# Substitutions in a minibinder against an efflux adaptor subunit

The target was an efflux RND transporter periplasmic adaptor subunit from Betaproteobacteria.

Target sequence: MIRPSGELECLVEPFMTVNVGSPVDGVLELVTVNRGDRVRKGQVVAKLQAGVEAAAVNLTEARVEFGRRRLARIDNLLEKQLISVQESDELATEVKLREEELKKDQEALKLRTIFSPIDGVVVERRLAPGELVRSEKSVVLRLAQINPLNVEVIAPARLFGSVRVGMSGHVSLAPFFPGTHLAKVVVVDKVIDAASGTMGVRLQLPNPDHKIPAGIKCSVVLGK

Starting binder sequence: MTEDELFAIARALSPEFARILRRRDRSERFLRVVVPDPDGDALIVGVVVRDGDRYDVFVFYHR

The predicted pose of the binder on its target:
């Protein structure tokens, strides 16, 4: 007769943590979120100083607007045969080139806004406004996904072979979150720690309302 | 972070990111990955830096 695991100690951890960086070098102008805030994928979380990039867009927008006004006027002259097709084509080509310059400057400006790559919570702000951000080296902030949560269990090695992926676990988060919470085993370590006589087991615990924090202790009973 | 943790992050962000990691040149200490976000119109950019058997990844979202 195989008994269930009994009550095992566990630790609730985030599903993952992500370092958010910048695609370009710059000076951090502001961070729009604080530690503990919930963020959604695609949400603005920081901005770099972008005065030069914004001015470039304004300039190329003005050039495009000017060129489009000229082109609209020239179409009337071409219809009346007051200019050649070649002259009209040259102006249309110039306007198209100015439009591509505008697009380039708009893309450069977009790189000055930093967006969240995940739905999650802000773990920490690593840089303050006024600090230099190095492209692909600086961590602006750290985010954590806390839905689902990972439940890390250190189980006695005697349970090897009786714990399997897909098995249910009833997680207790008392005293702060009463009741038991259903989780599923997703990983059973295949390397047993001989010194301690233990094996690692990871469960996934749904947390759709984000009310359960990561970093708390728990207990779990494994079994169906 | 470990390689398993890195793949967990990559799979969660994009299956394509995970595929590129799997086929990477392991002699490279630095890998830049640009993939479409499967859930939107944006690009996910990940910069993976290896130091021995440990990894760091920097992620940003390009709209």
């Amino acid at each position: 007769m195989i008994r269930p695991s009994g009550e095992l100690e566990c630790l609730v951890e985030p599903f993952m943590t992500v370092n958010v960086g910048s695609p370009v070098d710059g000076v951090l102008e502001l961070v729009t979120v604080n530690r503990g805030d919930r963020v959604r994928k695609g949400q603005v979380v920081a901005k770099l100083q972008a005065g030069v990039e914004a001015a470039a867009v304004n300039l190329t927008e003005a050039r495009v607007e000017f060129g489009r006004r000229r082109l609209a006027r020239i179409d009337n002259l071409l219809e009346k045969q007051l200019i050649s097709v070649q002259e009209s084509d040259e102006l249309a080509t110039e306007v198209k080139l100015r439009e591509e310059e505008l697009k380039k400057d708009q893309e450069a400006l977009k790189l000055r806004t930093i967006f969240s790559p995940i739905d999650g919570v802000v773990v920490e702000r690593r840089l303050a406004p006024g600090e230099l951000v190095r492209s692909e080296k600086s961590v602006v902030l750290r985010l954590a996904q806390i839905n689902p949560l990972n439940v890390e269990v250190i189980a006695p090695a005697r349970l090897f072979g009786s714990v399997r992926v897909g098995m249910s676990g009833h997680v207790s988060l008392a005293p702060f979150f009463p009741g038991t919470h259903l989780a599923k085993v997703v990983v059973v370590d295949k390397v047993i720690d001989a010194a301690s006589g233990t094996m690692g087991v990871r469960l996934q615990l749904p947390n759709p309302d984000h009310k359960i924090p990561a970093g708390i202790k728990c207990s779990v009973v494994l079994g169906k | 972070m470990t390689e398993d943790e890195l793949f967990a992050i990559a799979r969660a962000l994009s299956p394509e990111f995970a595929r590129i990691l799997r086929r990477r040149d392991r002699s490279e200490r630095f890998l830049r990955v640009v993939v479409p976000d499967p859930d939107g119109d944006a690009l996910i950019v990940g910069v993976v830096v290896r130091d021995g058997d440990r990894y760091d990844v920097f992620v940003f979202y390009h709209r």

Every structure and every effect on binding described here was predicted by computation, and none was measured.

1. The first design combined R32K+H62S. In the starting binder, R32 on the first strand made a salt bridge with target E136, and H62 on the third strand lay against target L111. The design ranked level with the start, which remained the running best. K32 held no persistent contact and S62 only grazed L111, suggesting that neither original interaction contributed much.

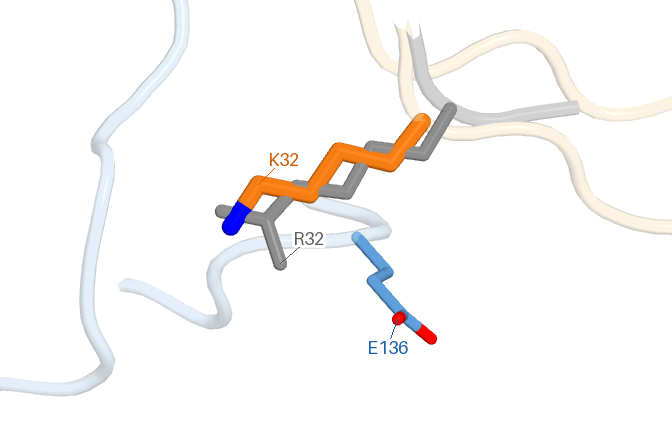
R32K beside target E136, with the old side chain in gray, the new one in orange and the target in blue. Only one of the repeated predictions is pictured each time, with dashes for its possible hydrogen bonds; some don't hold up in repeat predictions, and the text doesn't count them.

2. D37L+Y61N changed a loop aspartate that formed a salt bridge with target K41, and a third-strand tyrosine that rested on target K41, G42, F115 and P117. The calculation strongly disfavored the pair. The binder could no longer be placed reliably, so there were no new contacts to read. Losing the charge pair, the ring's nonpolar surface or both could have been responsible.

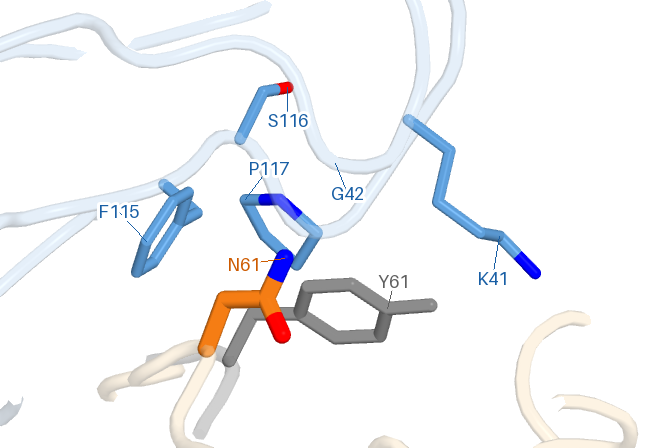
Y61N, overlaid on the earlier pose, with target K41, G42, F115, S116 and P117.

3. F58L replaced a third-strand phenylalanine that contacted target K137 and V139. This design ranked far higher and became the running best. The leucine kept both contacts and added target N19, V20, G21, E136 and S138. Probably the smaller, branched side chain fitted between these two stretches of the target more closely than a rigid ring could.

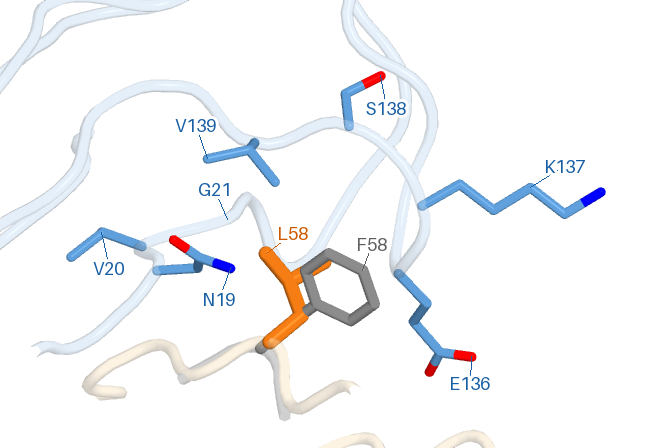
F58L among target N19 to G21 and E136 to V139.

4. With L58 carried forward, F60D altered a ring on the same strand that covered target G21, S22, P23 and E136. It ranked lower than the running best. The aspartate stayed against G21, S22 and P23 and hydrogen-bonded to the S22 backbone, but it lost E136, while binder H62 lost target L111. The new bond apparently did not repay the missing ring, and a carboxylate near E136 may also have been repelled.

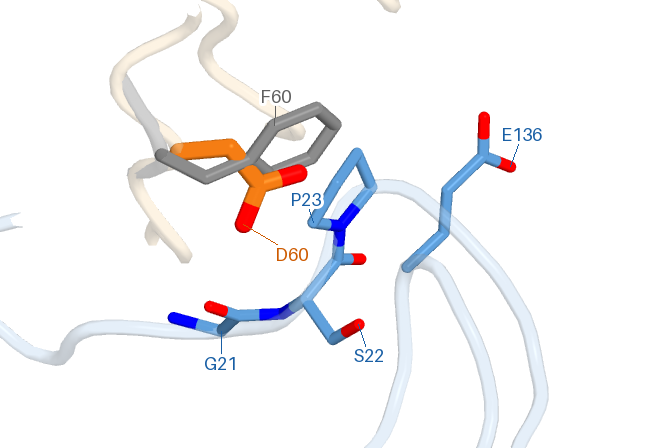
F60D with target G21, S22, P23 and E136.

5. L58F+Y61R put phenylalanine back where leucine touched target N19 to G21 and E136 to V139, and exchanged the tyrosine lying on target K41, F115 and P117. The result ranked far lower, with no dependable binding geometry. Undoing F58L was presumably costly in itself. An arginine near the positive K41 may have added to the penalty, although its share could not be separated.

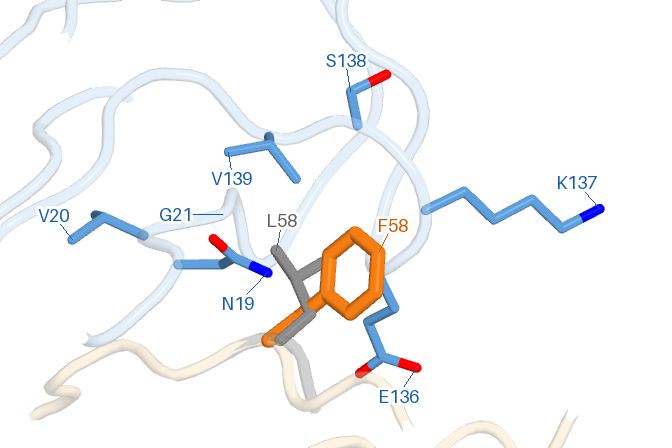
L58F with target N19 to G21 and E136 to V139.

6. V57L+V59S changed two third-strand valines. V57 only brushed target N19, whereas V59 sat against target V18 and P117 and made main-chain hydrogen bonds with the backbone of target N19 and G21. This combination was heavily disfavored, and its placement on the target was uncertain. Serine can make the same backbone bonds, but it offers little nonpolar surface and suits a strand less well than valine. That was a plausible cause, though V57L may have contributed.

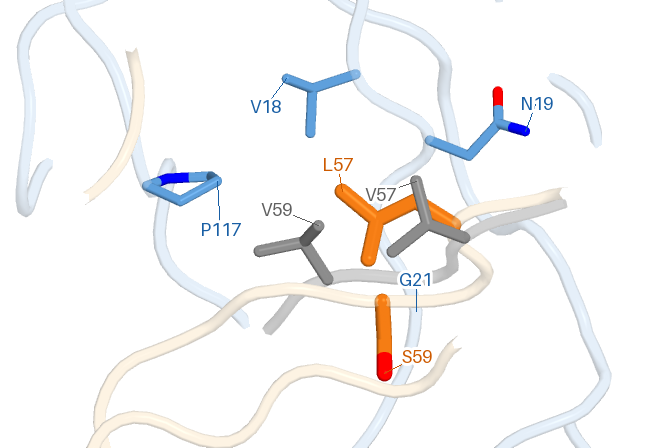
V57L+V59S, superimposed on the earlier pose, near target V18, N19, G21 and P117.

7. In the binder's first helix, L13N replaced a leucine that made only glancing contact with target P117 and I118. The design ranked far below the running best and gave no trustworthy complex. Such light contacts did not explain so large an effect. The leucine may have helped hold the helix against the binder's own sheet, a job a polar asparagine would do poorly.

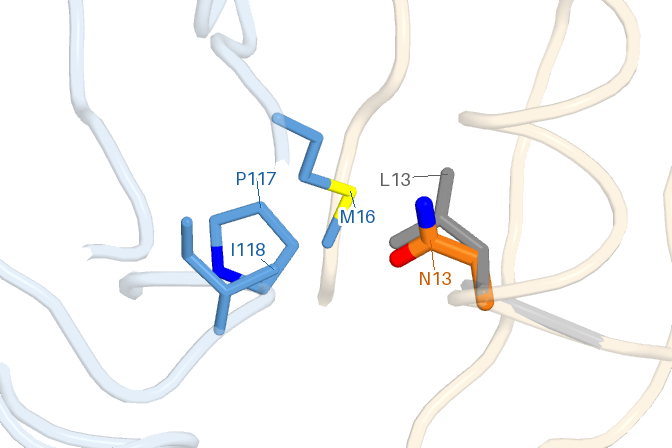
L13N, laid onto the earlier pose, with target M16, P117 and I118.

8. V59R changed only the valine that contacted target V18 and P117 and paired with the backbone of target N19 and G21. It was strongly disfavored by the calculation, which found no convincing way to seat the binder. A long, charged side chain probably could not be accommodated at this nonpolar spot without disturbing the strand pairing.

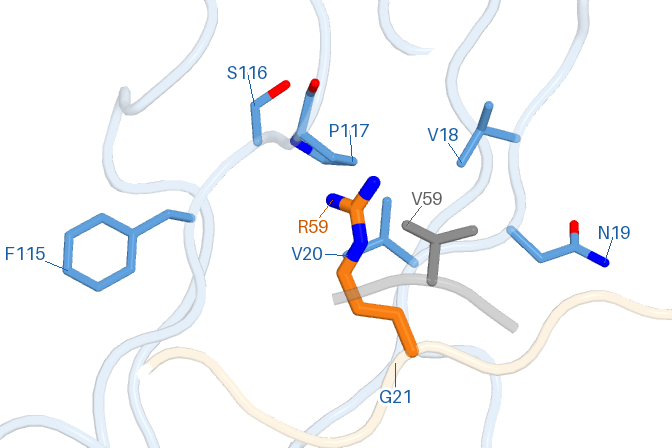
V59R, overlaid on the earlier pose, among target V18 to G21 and F115 to P117.

9. A12G+R63H altered a first-helix alanine touching target M16 and the terminal arginine, which leaned on target F115. The ranking was essentially unchanged, and neither substitution was kept. G12 only skimmed target F15 and M16, while H63 retained F115 and added target K110. Either both positions were tolerant, or a small loss at one offset a small gain at the other.

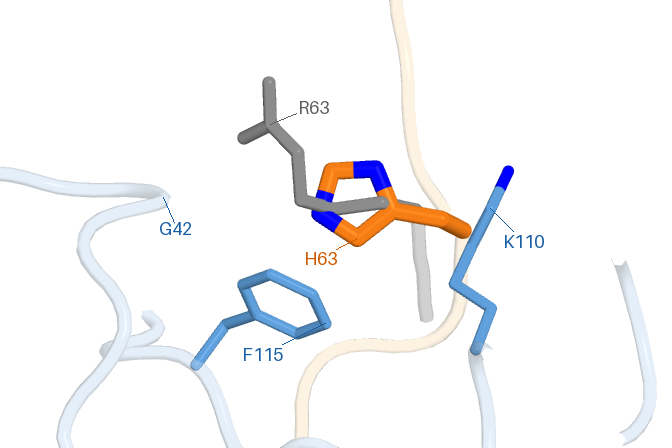
R63H with target G42, K110 and F115.

10. V59I added one carbon to the strand-pairing valine beside target V18 and P117. The calculation neither favored nor disfavored it, so valine stayed. Isoleucine reproduced both contacts and the backbone hydrogen bonds to target N19 and G21. Set beside the serine and arginine designs, this suggested that the site suited a nonpolar, beta-branched residue, with a little room to spare.

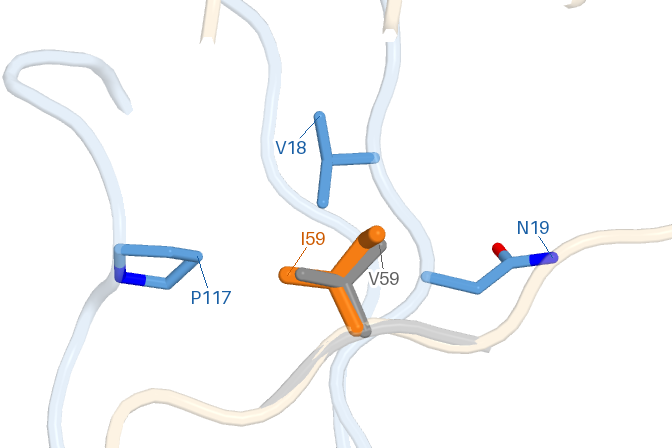
V59I next to target V18, N19 and P117.

11. V57L+L58E changed the valine at the edge of target N19 and the leucine lodged between target N19 to G21 and E136 to V139. The pair ranked much lower, and no reliable arrangement of the two chains emerged. Partly burying a carboxylate near E136 was a likely cost. However, V57L had appeared in two heavily disfavored designs and never alone, so it could not be assumed harmless.

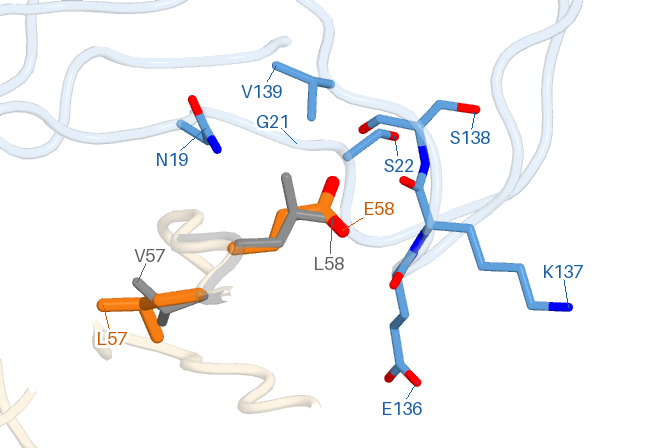
V57L+L58E, superimposed on the earlier pose, with target N19, G21, S22 and E136 to V139.

12. F30Y+L58Y introduced two tyrosines. F30 on the first strand had no lasting target contact, while L58 spanned target N19 to G21 and E136 to V139. The calculation disfavored this design by a wide margin. Y58 reached only K137, S138 and V139, Y30 grazed E136, and binder A12 picked up target F15. Like phenylalanine before it, tyrosine at 58 missed N19 to G21, which pointed to a poor fit for aromatic rings there, although the two substitutions were not separated.

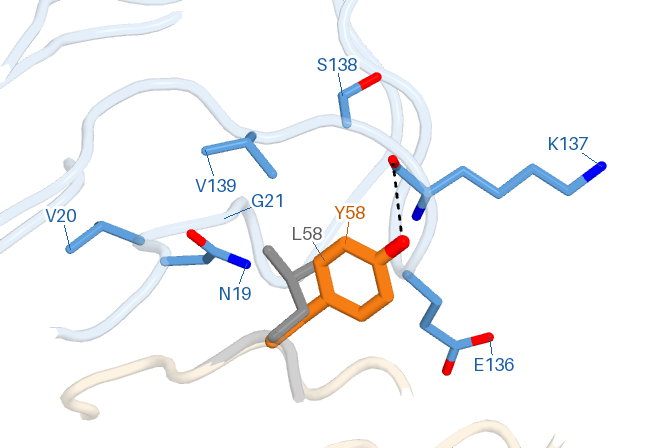
L58Y with target N19 to G21 and E136 to V139.

13. F60W+R63Q enlarged the ring over target G21, S22, P23 and E136 and replaced the terminal arginine on target F115. This design ranked higher, and both substitutions passed into the running best. W60 kept the same partners. Q63 stayed on F115, hydrogen-bonded to the backbone of target G42, and used its own backbone to bond with target K110. Meanwhile, binder L58 lost target V20 and binder H62 lost target L111. The broader ring, the terminal hydrogen bonds or both may have supplied the gain.

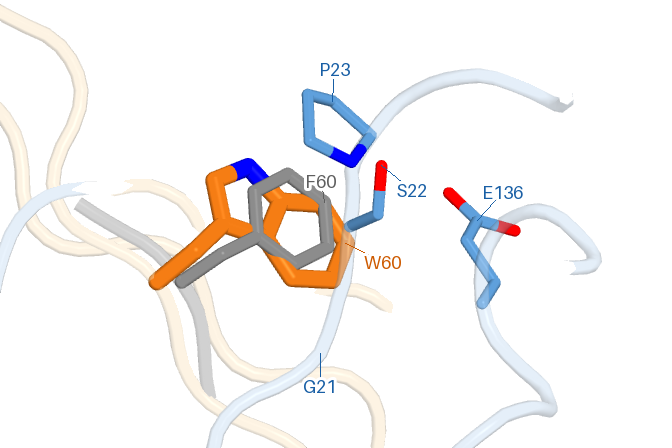
F60W against target G21, S22, P23 and E136.

14. R32H+V57E exchanged the arginine salt-bridged to target E136 and the valine in marginal contact with target N19. It fell far below the running best in rank, with the binder's position left unresolved. Losing that salt bridge had been tolerated in the first design, so V57E was the likelier cause, perhaps through placing a charge beside the paired strands. An effect of the histidine could not be excluded.

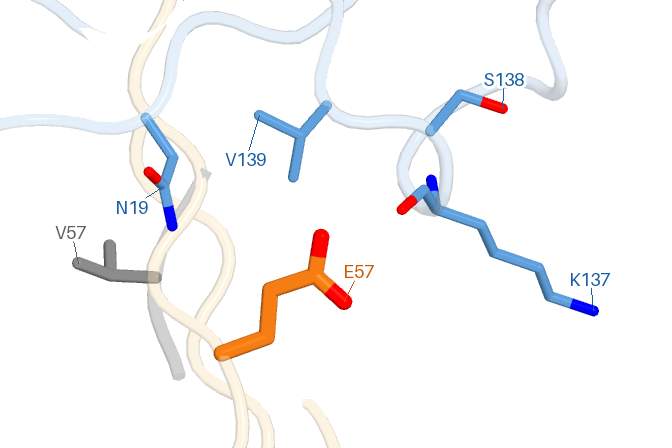
V57E, laid onto the earlier pose, near target N19, K137, S138 and V139.

15. F30R+Y61L replaced a phenylalanine that now just reached target E136 and the tyrosine lying across target K41, G42, F115 and P117. The calculation favored the pair, and it became the running best. R30 hydrogen-bonded to the E136 backbone, while L61 kept F115 and P117 but gave up K41 and G42. Position 61 thus seemed to need nonpolar contact more than an aromatic ring, which also fitted the asparagine and arginine designs. Neither substitution could be credited alone.

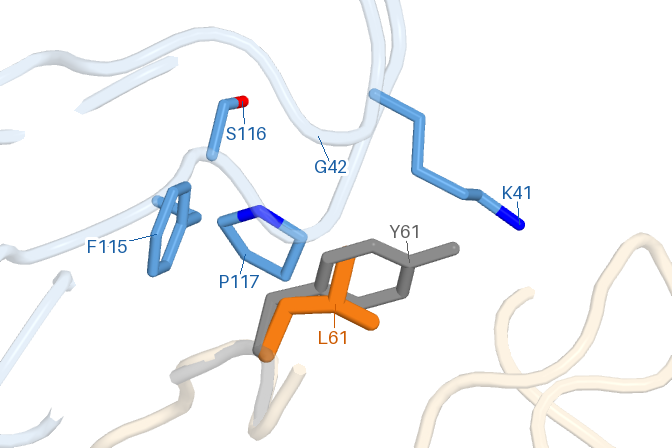
Y61L with target K41, G42, F115, S116 and P117.

16. D37E lengthened the loop aspartate that lay against target K41 and formed a salt bridge with it. The design ranked about the same, and aspartate was retained. Glutamate made the same contact and salt bridge, probably because the loop and the flexible lysine could absorb the extra length.

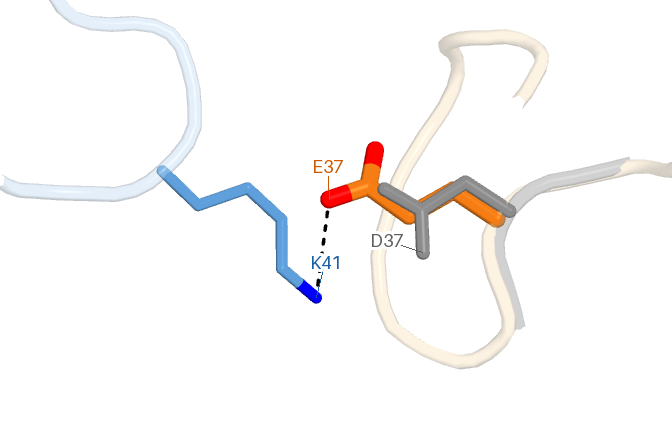
D37E beside target K41.

The best design overall was the fifteenth, which carried F30R+F58L+F60W+Y61L+R63Q relative to the start. It ranked far higher than the starting binder, and its interface was predicted with confidence.

Final binder sequence: MTEDELFAIARALSPEFARILRRRDRSERRLRVVVPDPDGDALIVGVVVRDGDRYDVLVWLHQ

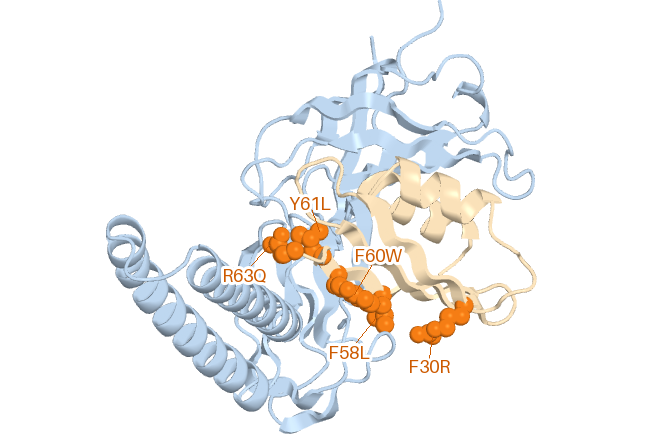
The final complex, with the target in pale blue, the binder in pale orange and the side chains that differ from the start as orange spheres.

Against this target, the predictions favored a binder whose third strand paired with the backbone of target N19 and G21 and carried a run of well-fitted nonpolar side chains. Leucine at 58, reaching both that strand and target E136 to V139, gave the clearest gain from a single substitution. Position 59 suited valine or isoleucine against target P117, position 60 an aromatic ring over target G21 to P23, and position 61 leucine or tyrosine against target F115 and P117.

Around this core, the best design placed helix residues I9, A12 and L13 on target M16. Its polar contacts ran from R30 and R32 to target E136, from D37 and D39 to target K41, and from Q63 to the backbone of target G42. Binder positions 12, 32, 37, 62 and 63 each tolerated some change.

The predictions argued against arginine at 59, aspartate at 60 and asparagine at 13, each tested alone, and against an aromatic ring at 58. Polar or charged residues at 57, 58 and 61, and serine at 59, also appeared best avoided, although that evidence came only from paired substitutions.